Designing a minibinder against ribosomal protein bS6

The target is bacterial small ribosomal subunit protein bS6: MQNSSYEVVFIVKPDAAEETLKGILQKVRDTIGGLKGEVAGADEWGKRQFAYLIRNYQDGYYFLVTFSGAPSVPKEVERTLRLNENVLRYQTVRIIREKSAAATRESQEVKSV

The starting binder is an 89-residue helical design: GSYSEFDILFEIAERAAKRGLERAARRALLLILLFLEDKEDAEDIQDEFNEAENKEERKKVLEEAIKKLPAEDEAFKEFFKKFVEKLFQ

Backbone model:
């Protein structure tokens, strides 16, 4: 019933094909939209080196998706990411302060990678 | 990898800081929690951050979260310590 704003960051294996990267991001968008959430922004931060090994990888592709919706939306997004063998890590935070998604006019499309 | 390449993660956090302290602090929280090994710790820290009533309390939550990062690489912890200090100065 109540909608909140969220940010999810996830890391994808460095050897994933570009088509796989696009597919994961699209699946996240579709999951959000299918549960009547709204994507506020999606940033592709590119491949970055880790400070330590994650599943024996030294780097990975970073993504940030900002979205809003019912509490079931982040749960389904995390399930989607958890089930994908190419996703190394993910983390969601909920925004509960007044300034949460209010200034989300600066979408990733304007300042994209 | 070279730890000097943390500059990219620092740049991402700096861009968030231009939009305000709370957004930058939340971005720092997200990145710190991303690297925690214990999911229950991540939930507890997020709850504490969301319950904080002022910037001093939020800073303390971030500092405690940094201590729980894997001890494998002190440079990684030092990166976040420097960022949090700069953010709240």
């Amino acid at each position: 019933m109540q909608n909140s704003s969220y940010e999810v960051v996830f890391i994808v294996k460095p050897d994933a094909a570009e088509e796989t990267l696009k597919g994961i991001l699209q699946k996240v968008r579709d999951t959000i939209g299918g549960l009547k959430g709204e994507v506020a922004g999606a940033d592709e931060w590119g491949k970055r080196q880790f400070a330590y090994l994650i599943r024996n990888y030294q780097d990975g592709y970073y993504f940030l998706v900002t979205f809003s919706g019912a509490p079931s939306v982040p749960k389904e997004v995390e399930r989607t990411l958890r089930l994908n063998e190419n996703v190394l890590r993910y983390q969601t935070v909920r925004i509960i302060r007044e300034k949460s998604a209010a200034a989300t006019r600066e979408s990733q499309e304007v300042k994209s990678v | 990898g070279s730890y000097s390449e943390f500059d990219i993660l620092f740049e991402i956090a700096e861009r968030a800081a231009k939009r305000g302290l709370e957004r930058a602090a939340r971005r720092a929280l997200l990145l710190i929690l991303l690297f925690l090994e214990d999911k229950e710790d991540a939930e507890d820290i997020q709850d504490e951050f969301n319950e904080a009533e002022n910037k001093e309390e939020r800073k303390k939550v971030l500092e405690e979260a940094i201590k729980k990062l894997p001890a494998e690489d002190e440079a990684f912890k030092e990166f976040f310590k420097k960022f949090v200090e700069k953010l709240f100065q």

The site is the face of the target's beta sheet and neighboring loops. Hydrophobic Val9, Ile11, Trp45 and Val93 share the sheet with polar Glu7, Arg48 and Gln91, while Tyr52 sits in a loop. All structures and effects here come from comparing computed models, not from measurements. Each mutant is built on the running best, and its edits carry forward only where stated.

The first mutant has threonine in place of Phe6, a loop residue without stable target contact, and lysine in place of Arg19, which grazes target Glu106 from helix 1. The binder bearing them is predicted to perform like the running best. Thr6 finds no partner and Lys19 only brushes the target's tail, so both seem peripheral.

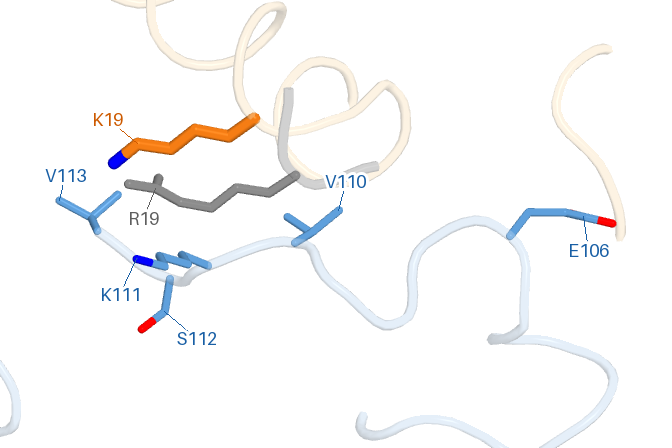
Lysine (orange) in place of Arg19 (gray), with target residues including Glu106, Val110 and Lys111 in blue. Here and below, any dashes link polar atoms that lie close in one sampled model; a bond that most other predictions lack is treated as absent in the text.

Next come methionine in place of Leu33, asparagine in place of Leu34 and arginine in place of Glu72. The helix 2 leucines both touch target Gln91, Leu34 also covers target Val9 and Ile11, and the loop glutamate meets target Tyr52. There is reason to expect much weaker binding. The binder cannot be placed reliably, plausibly because asparagine suits that hydrophobic patch poorly.

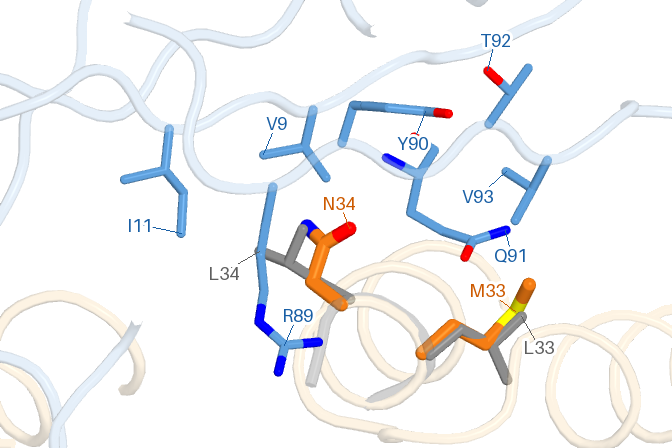
Asparagine and methionine in place of Leu34 and Leu33, overlaid on the earlier pose with target Val9, Ile11 and Gln91.

Alanine goes in place of both Ile8, which touches target Arg48, and Arg27, which pairs with target Glu7 and leans on Trp45. In the model, this seems unfavorable to binding. The binder shifts, and Ala8 keeps its partner while Ala27 loses both, making the missing arginine the likelier cause.

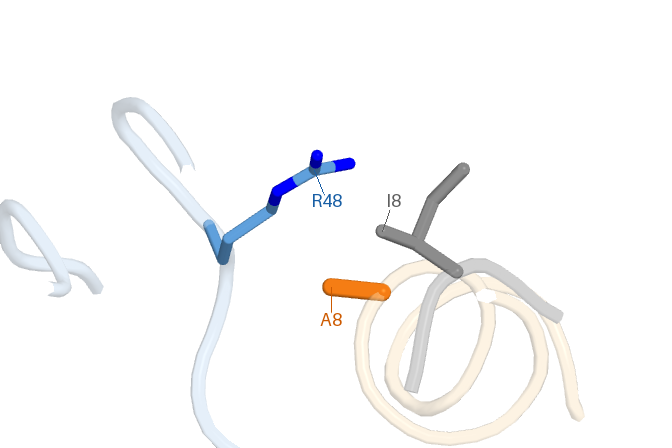
Alanine in place of Ile8, with target Arg48.

On helix 2, threonine goes in place of Leu31 and arginine in place of Leu33, which contact target Trp45 and Gln91 respectively. Following these edits, the complex is predicted to be less stable. Its arrangement is uncertain, but lost hydrophobic surface may be responsible.

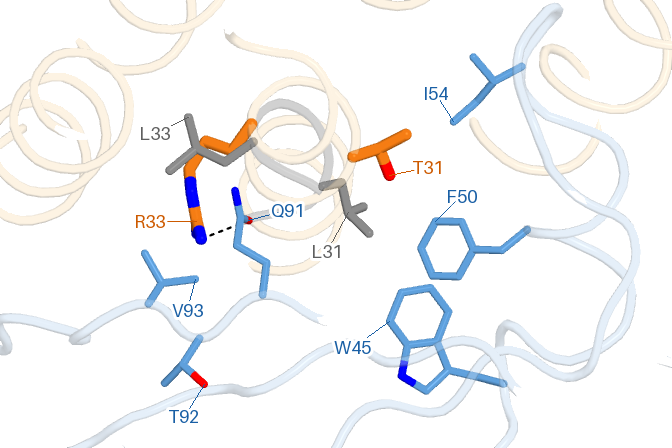
Arginine and threonine in place of Leu33 and Leu31, with target Trp45 and Gln91.

Aspartate goes in place of Glu22, which forms a salt bridge with target Arg97, and isoleucine in place of Arg58, whose positive charge lies near that same arginine. This binder is predicted to match the running best. Both interactions vanish, perhaps offsetting each other, and binder Arg26 pairs with target Glu7.

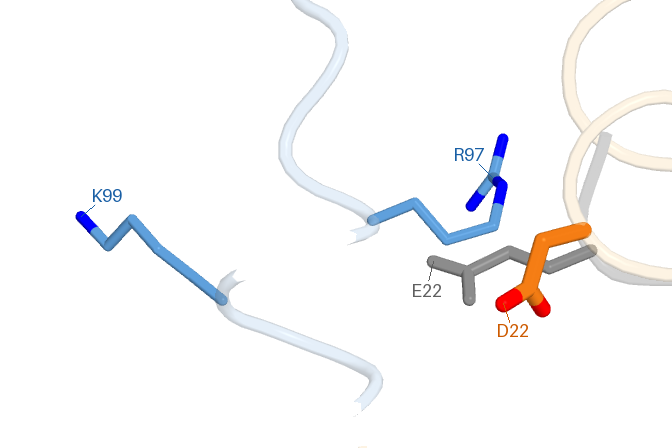
Aspartate in place of Glu22, with target Arg97 and Lys99.

Another mutant has lysine in place of Arg27, histidine in place of Leu34 and glutamate in place of Gln46. The originals respectively engage target Glu7, the Val9 patch, and the backbone of Thr92 and Arg94. Binding is expected to be much weaker. No dependable arrangement emerges, possibly again because position 34 turns polar.

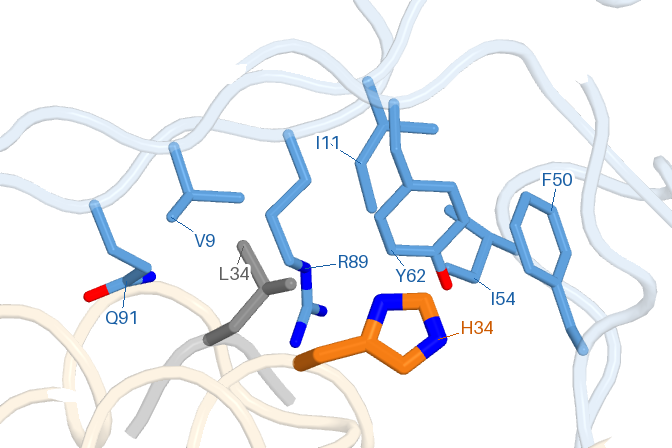
Histidine in place of Leu34, with target Val9, Ile11 and Tyr62.

Now take glycine in place of Lys18, lysine in place of Gln46 and alanine in place of Asp73. Lys18 has no regular partner, Gln46 hydrogen-bonds to the target backbone from helix 3, and Asp73 skims target Ala51. Placed in the running best, these edits seem highly favorable to predicted binding, and all carry forward. The binder shifts: Lys46 hydrogen-bonds to target Gln91 and the Thr92 backbone, and Ala73 rests on target Tyr52. Binder Arg23 and Arg26 pair with target Glu98, and Arg26 also with target Glu7. Better polar pairing and loop packing may both contribute.

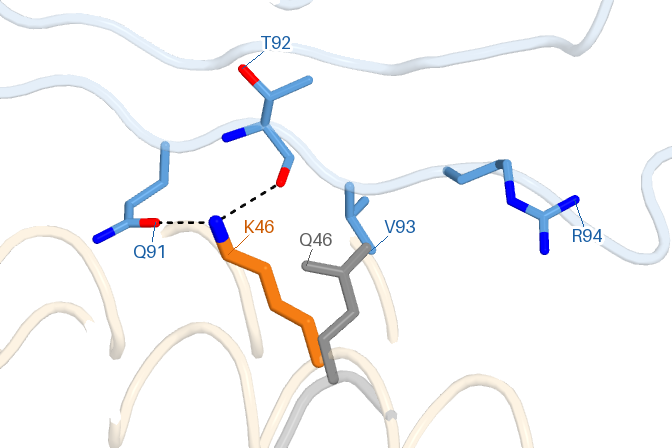
Lysine in place of Gln46, with target Gln91 through Arg94.

Lysine then goes in place of Arg23, a partner of target Glu98, and glutamine in place of Lys46, which bonds to target Gln91. Afterward the modelled complex is much less stable. Gln46 resumes its old backbone bonds, Lys23 is unpaired, and binder Arg26 loses both salt bridges. This suggests that Lys46 matters, though it is not changed alone.

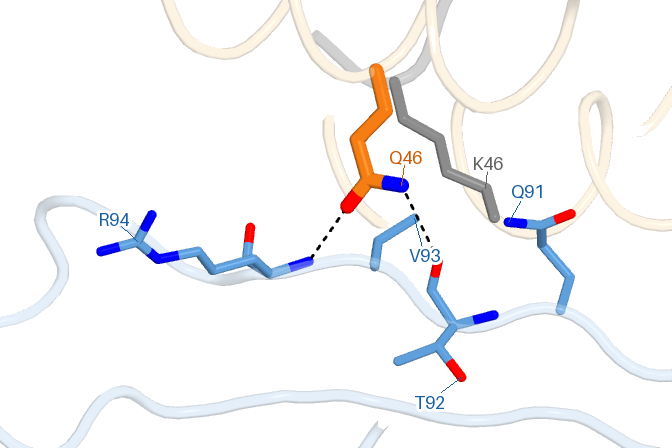
Glutamine in place of Lys46, with target Gln91 through Arg94.

The next edits are glutamate in place of Leu33, tyrosine in place of Phe35 and arginine in place of Lys46. Leu33 and Lys46 hold target Gln91, while Phe35 lies against target Phe50, Tyr52 and Ile54. The binder bearing them is predicted to fall far short of the running best. Its placement is unresolved; added polarity on helix 2 could be the reason.

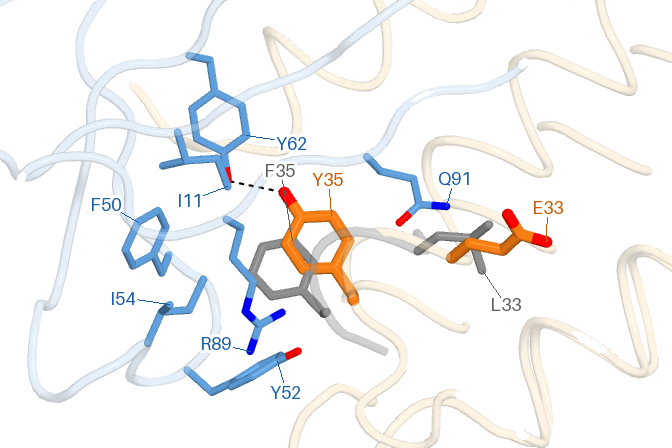
Tyrosine and glutamate in place of Phe35 and Leu33, with target Phe50, Tyr52, Ile54 and Gln91.

Valine in place of Arg23 and phenylalanine in place of Glu72 alter partners of target Glu98 and Tyr52 respectively. There is reason to expect weaker binding. Phe72 still meets the tyrosine, but Val23 cannot form the salt bridge, which may matter in this pose.

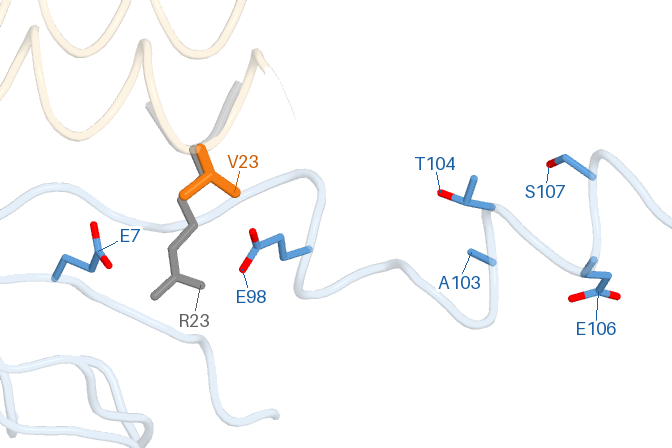
Valine in place of Arg23, with target Glu7 and Glu98.

Consider lysine in place of Arg15, tyrosine in place of Leu30 and tryptophan in place of Ala73. Arg15 grazes the target's tail, Leu30 sits among target Glu7, Val9 and Gln91 through Val93, and Ala73 touches target Tyr52. The combination seems very unfavorable to modelled binding. Tyr30 hydrogen-bonds to target Glu7 but leaves Gln91 and Thr92, and binder Leu31 comes off target Trp45. The larger rings probably displace the binder.

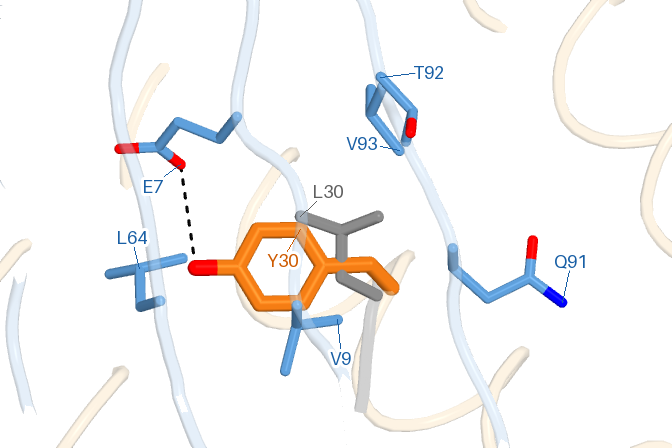
Tyrosine in place of Leu30, with target Glu7, Val9, Leu64 and Val93.

In the loops, tyrosine goes in place of Phe6, which has no lasting contact, and lysine in place of Glu72, which touches target Tyr52. Following these edits, the complex is predicted to be more stable, and both carry forward. Tyr6 stays off the target and Lys72 keeps the same partner. The binder shifts, bringing its Tyr3 onto target Lys47 and Arg48 and giving up the salt bridges to target Glu98. The edited residues' own contacts do not explain the gain.

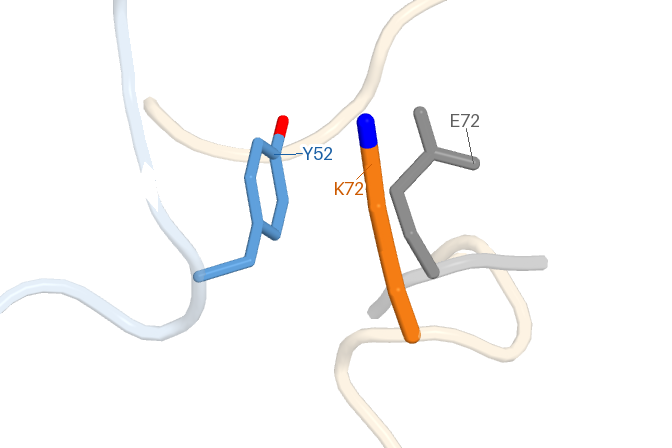
Lysine in place of Glu72, with target Tyr52.

Phenylalanine goes in place of Asn50, which hydrogen-bonds from helix 3 to the backbone of target Arg94, and leucine in place of Pro70, which rests on target Tyr52. This binder is predicted to underperform the running best by a wide margin. Phe50 touches target Arg94 and Ile96 but cannot supply that bond, and Leu70 loses contact. Either loss could be responsible.

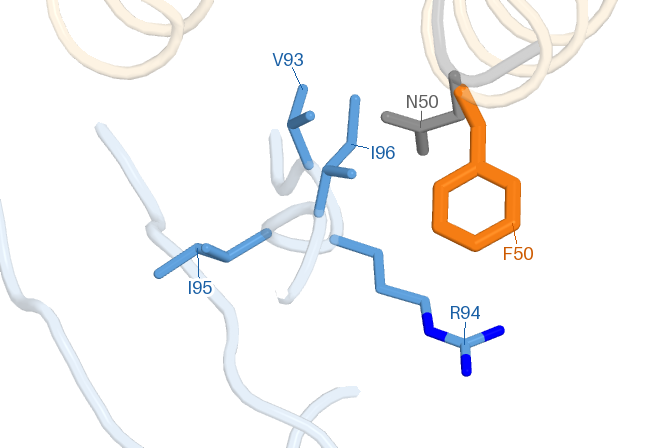
Phenylalanine in place of Asn50, with target Val93 through Ile96.

Next are arginine in place of Glu5, isoleucine in place of Leu9 and proline in place of Ala71. Only Glu5 reaches the target, lightly, at Gln49. Binding is expected to be neither stronger nor weaker. Arg5 settles against that glutamine and binder Arg23 regains target Glu98, but binder Tyr3 disengages, perhaps an even trade.

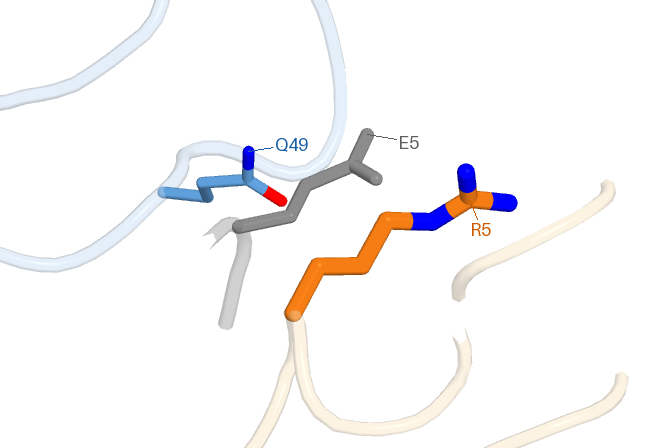
Arginine in place of Glu5, with target Gln49.

Isoleucine goes in place of both Leu9, off the interface on helix 1, and Ala42, which brushes target Gln91 from helix 3. This seems inconsequential for predicted binding. Neither residue gains contact, so the extra bulk at 42 apparently goes unused.

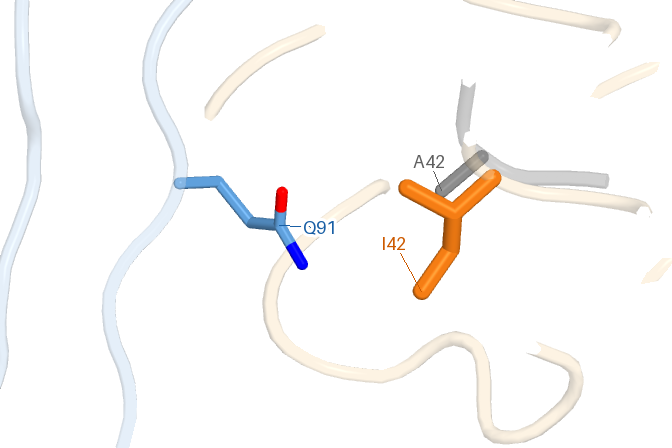
Isoleucine in place of Ala42, with target Gln91.

Another mutant has phenylalanine in place of Leu30 and glutamine in place of both Lys46 and Ala73. The first two contact target Gln91 through Val93, and the third target Tyr52. With these edits, the computed complex is far less stable. No trustworthy pose results, although crowding at 30 and loss of the lysine would both fit earlier mutants.

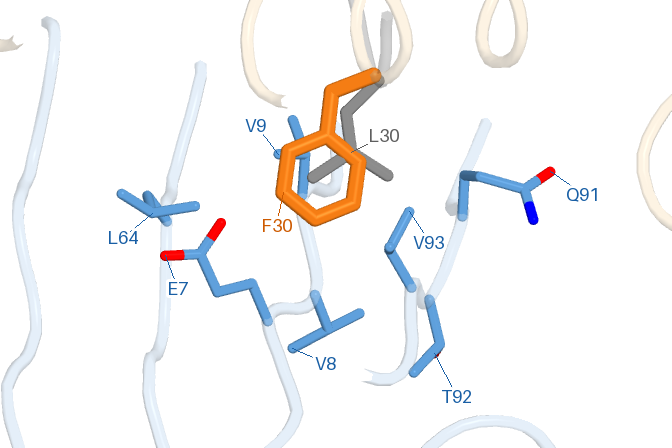
Phenylalanine in place of Leu30, with target Glu7, Val9 and Val93.

Arginine in place of Glu5 is now paired with isoleucine in place of Ala42, changing residues that skim target Gln49 and Gln91. The binder bearing them is predicted to perform like the running best. Arg5 makes fuller contact and Ile42 remains marginal, suggesting little to gain at these edges.

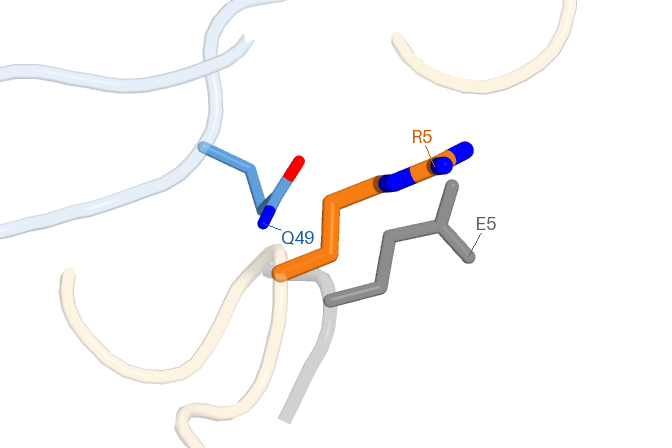
Arginine in place of Glu5, shown with target Gln49.

Lysine goes in place of Ala17, which has no target partner on helix 1, and isoleucine in place of Ala42, beside target Gln91. There is reason to expect essentially unchanged binding. Lys17 finds no partner and Ile42 again only grazes the glutamine, which probably explains why.

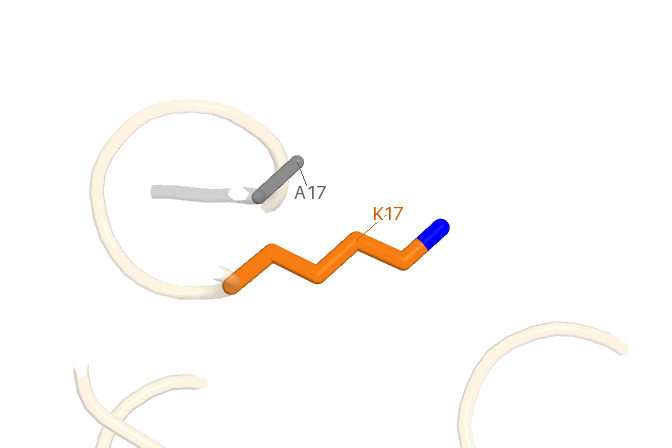
Lysine in place of Ala17, with no target residue near enough to draw.

The best design overall carries Tyr6, Gly18, Lys46, Lys72 and Ala73, and is predicted to bind far better than the start, with a confidently modelled interface: GSYSEYDILFEIAERAAGRGLERAARRALLLILLFLEDKEDAEDIKDEFNEAENKEERKKVLEEAIKKLPAKAEAFKEFFKKFVEKLFQ

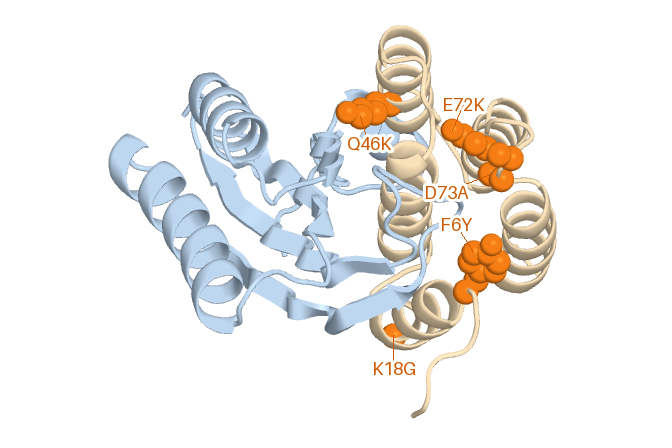
The final complex, with the target pale blue, the binder pale orange and side chains differing from the start as orange spheres.

The predictions favor a hydrophobic helix 2, with binder Leu30 and Leu34 over target Val9, Leu31 on target Trp45, Leu33 along target Gln91, and Phe35 against the target's Phe50 to Ile54 loop. Around it, they favor binder Arg26 and Arg27 facing target Glu7, and hydrogen bonds from binder Lys46 and Asn50 to the target's Gln91 to Arg94 strand. Binder Pro70, Lys72 and Ala73 gather on target Tyr52, while binder Asp7 and Glu11 pair with target Arg48.

Because every mutant combines edits, these individual preferences remain inferences. The edits tried at binder positions 5, 9, 17, 19 and 42 appear to matter little. The predictions argue against polar side chains at 31 and 34, charges at 33, aromatic rings at 30, and giving up Arg27, Lys46, Asn50 or Pro70.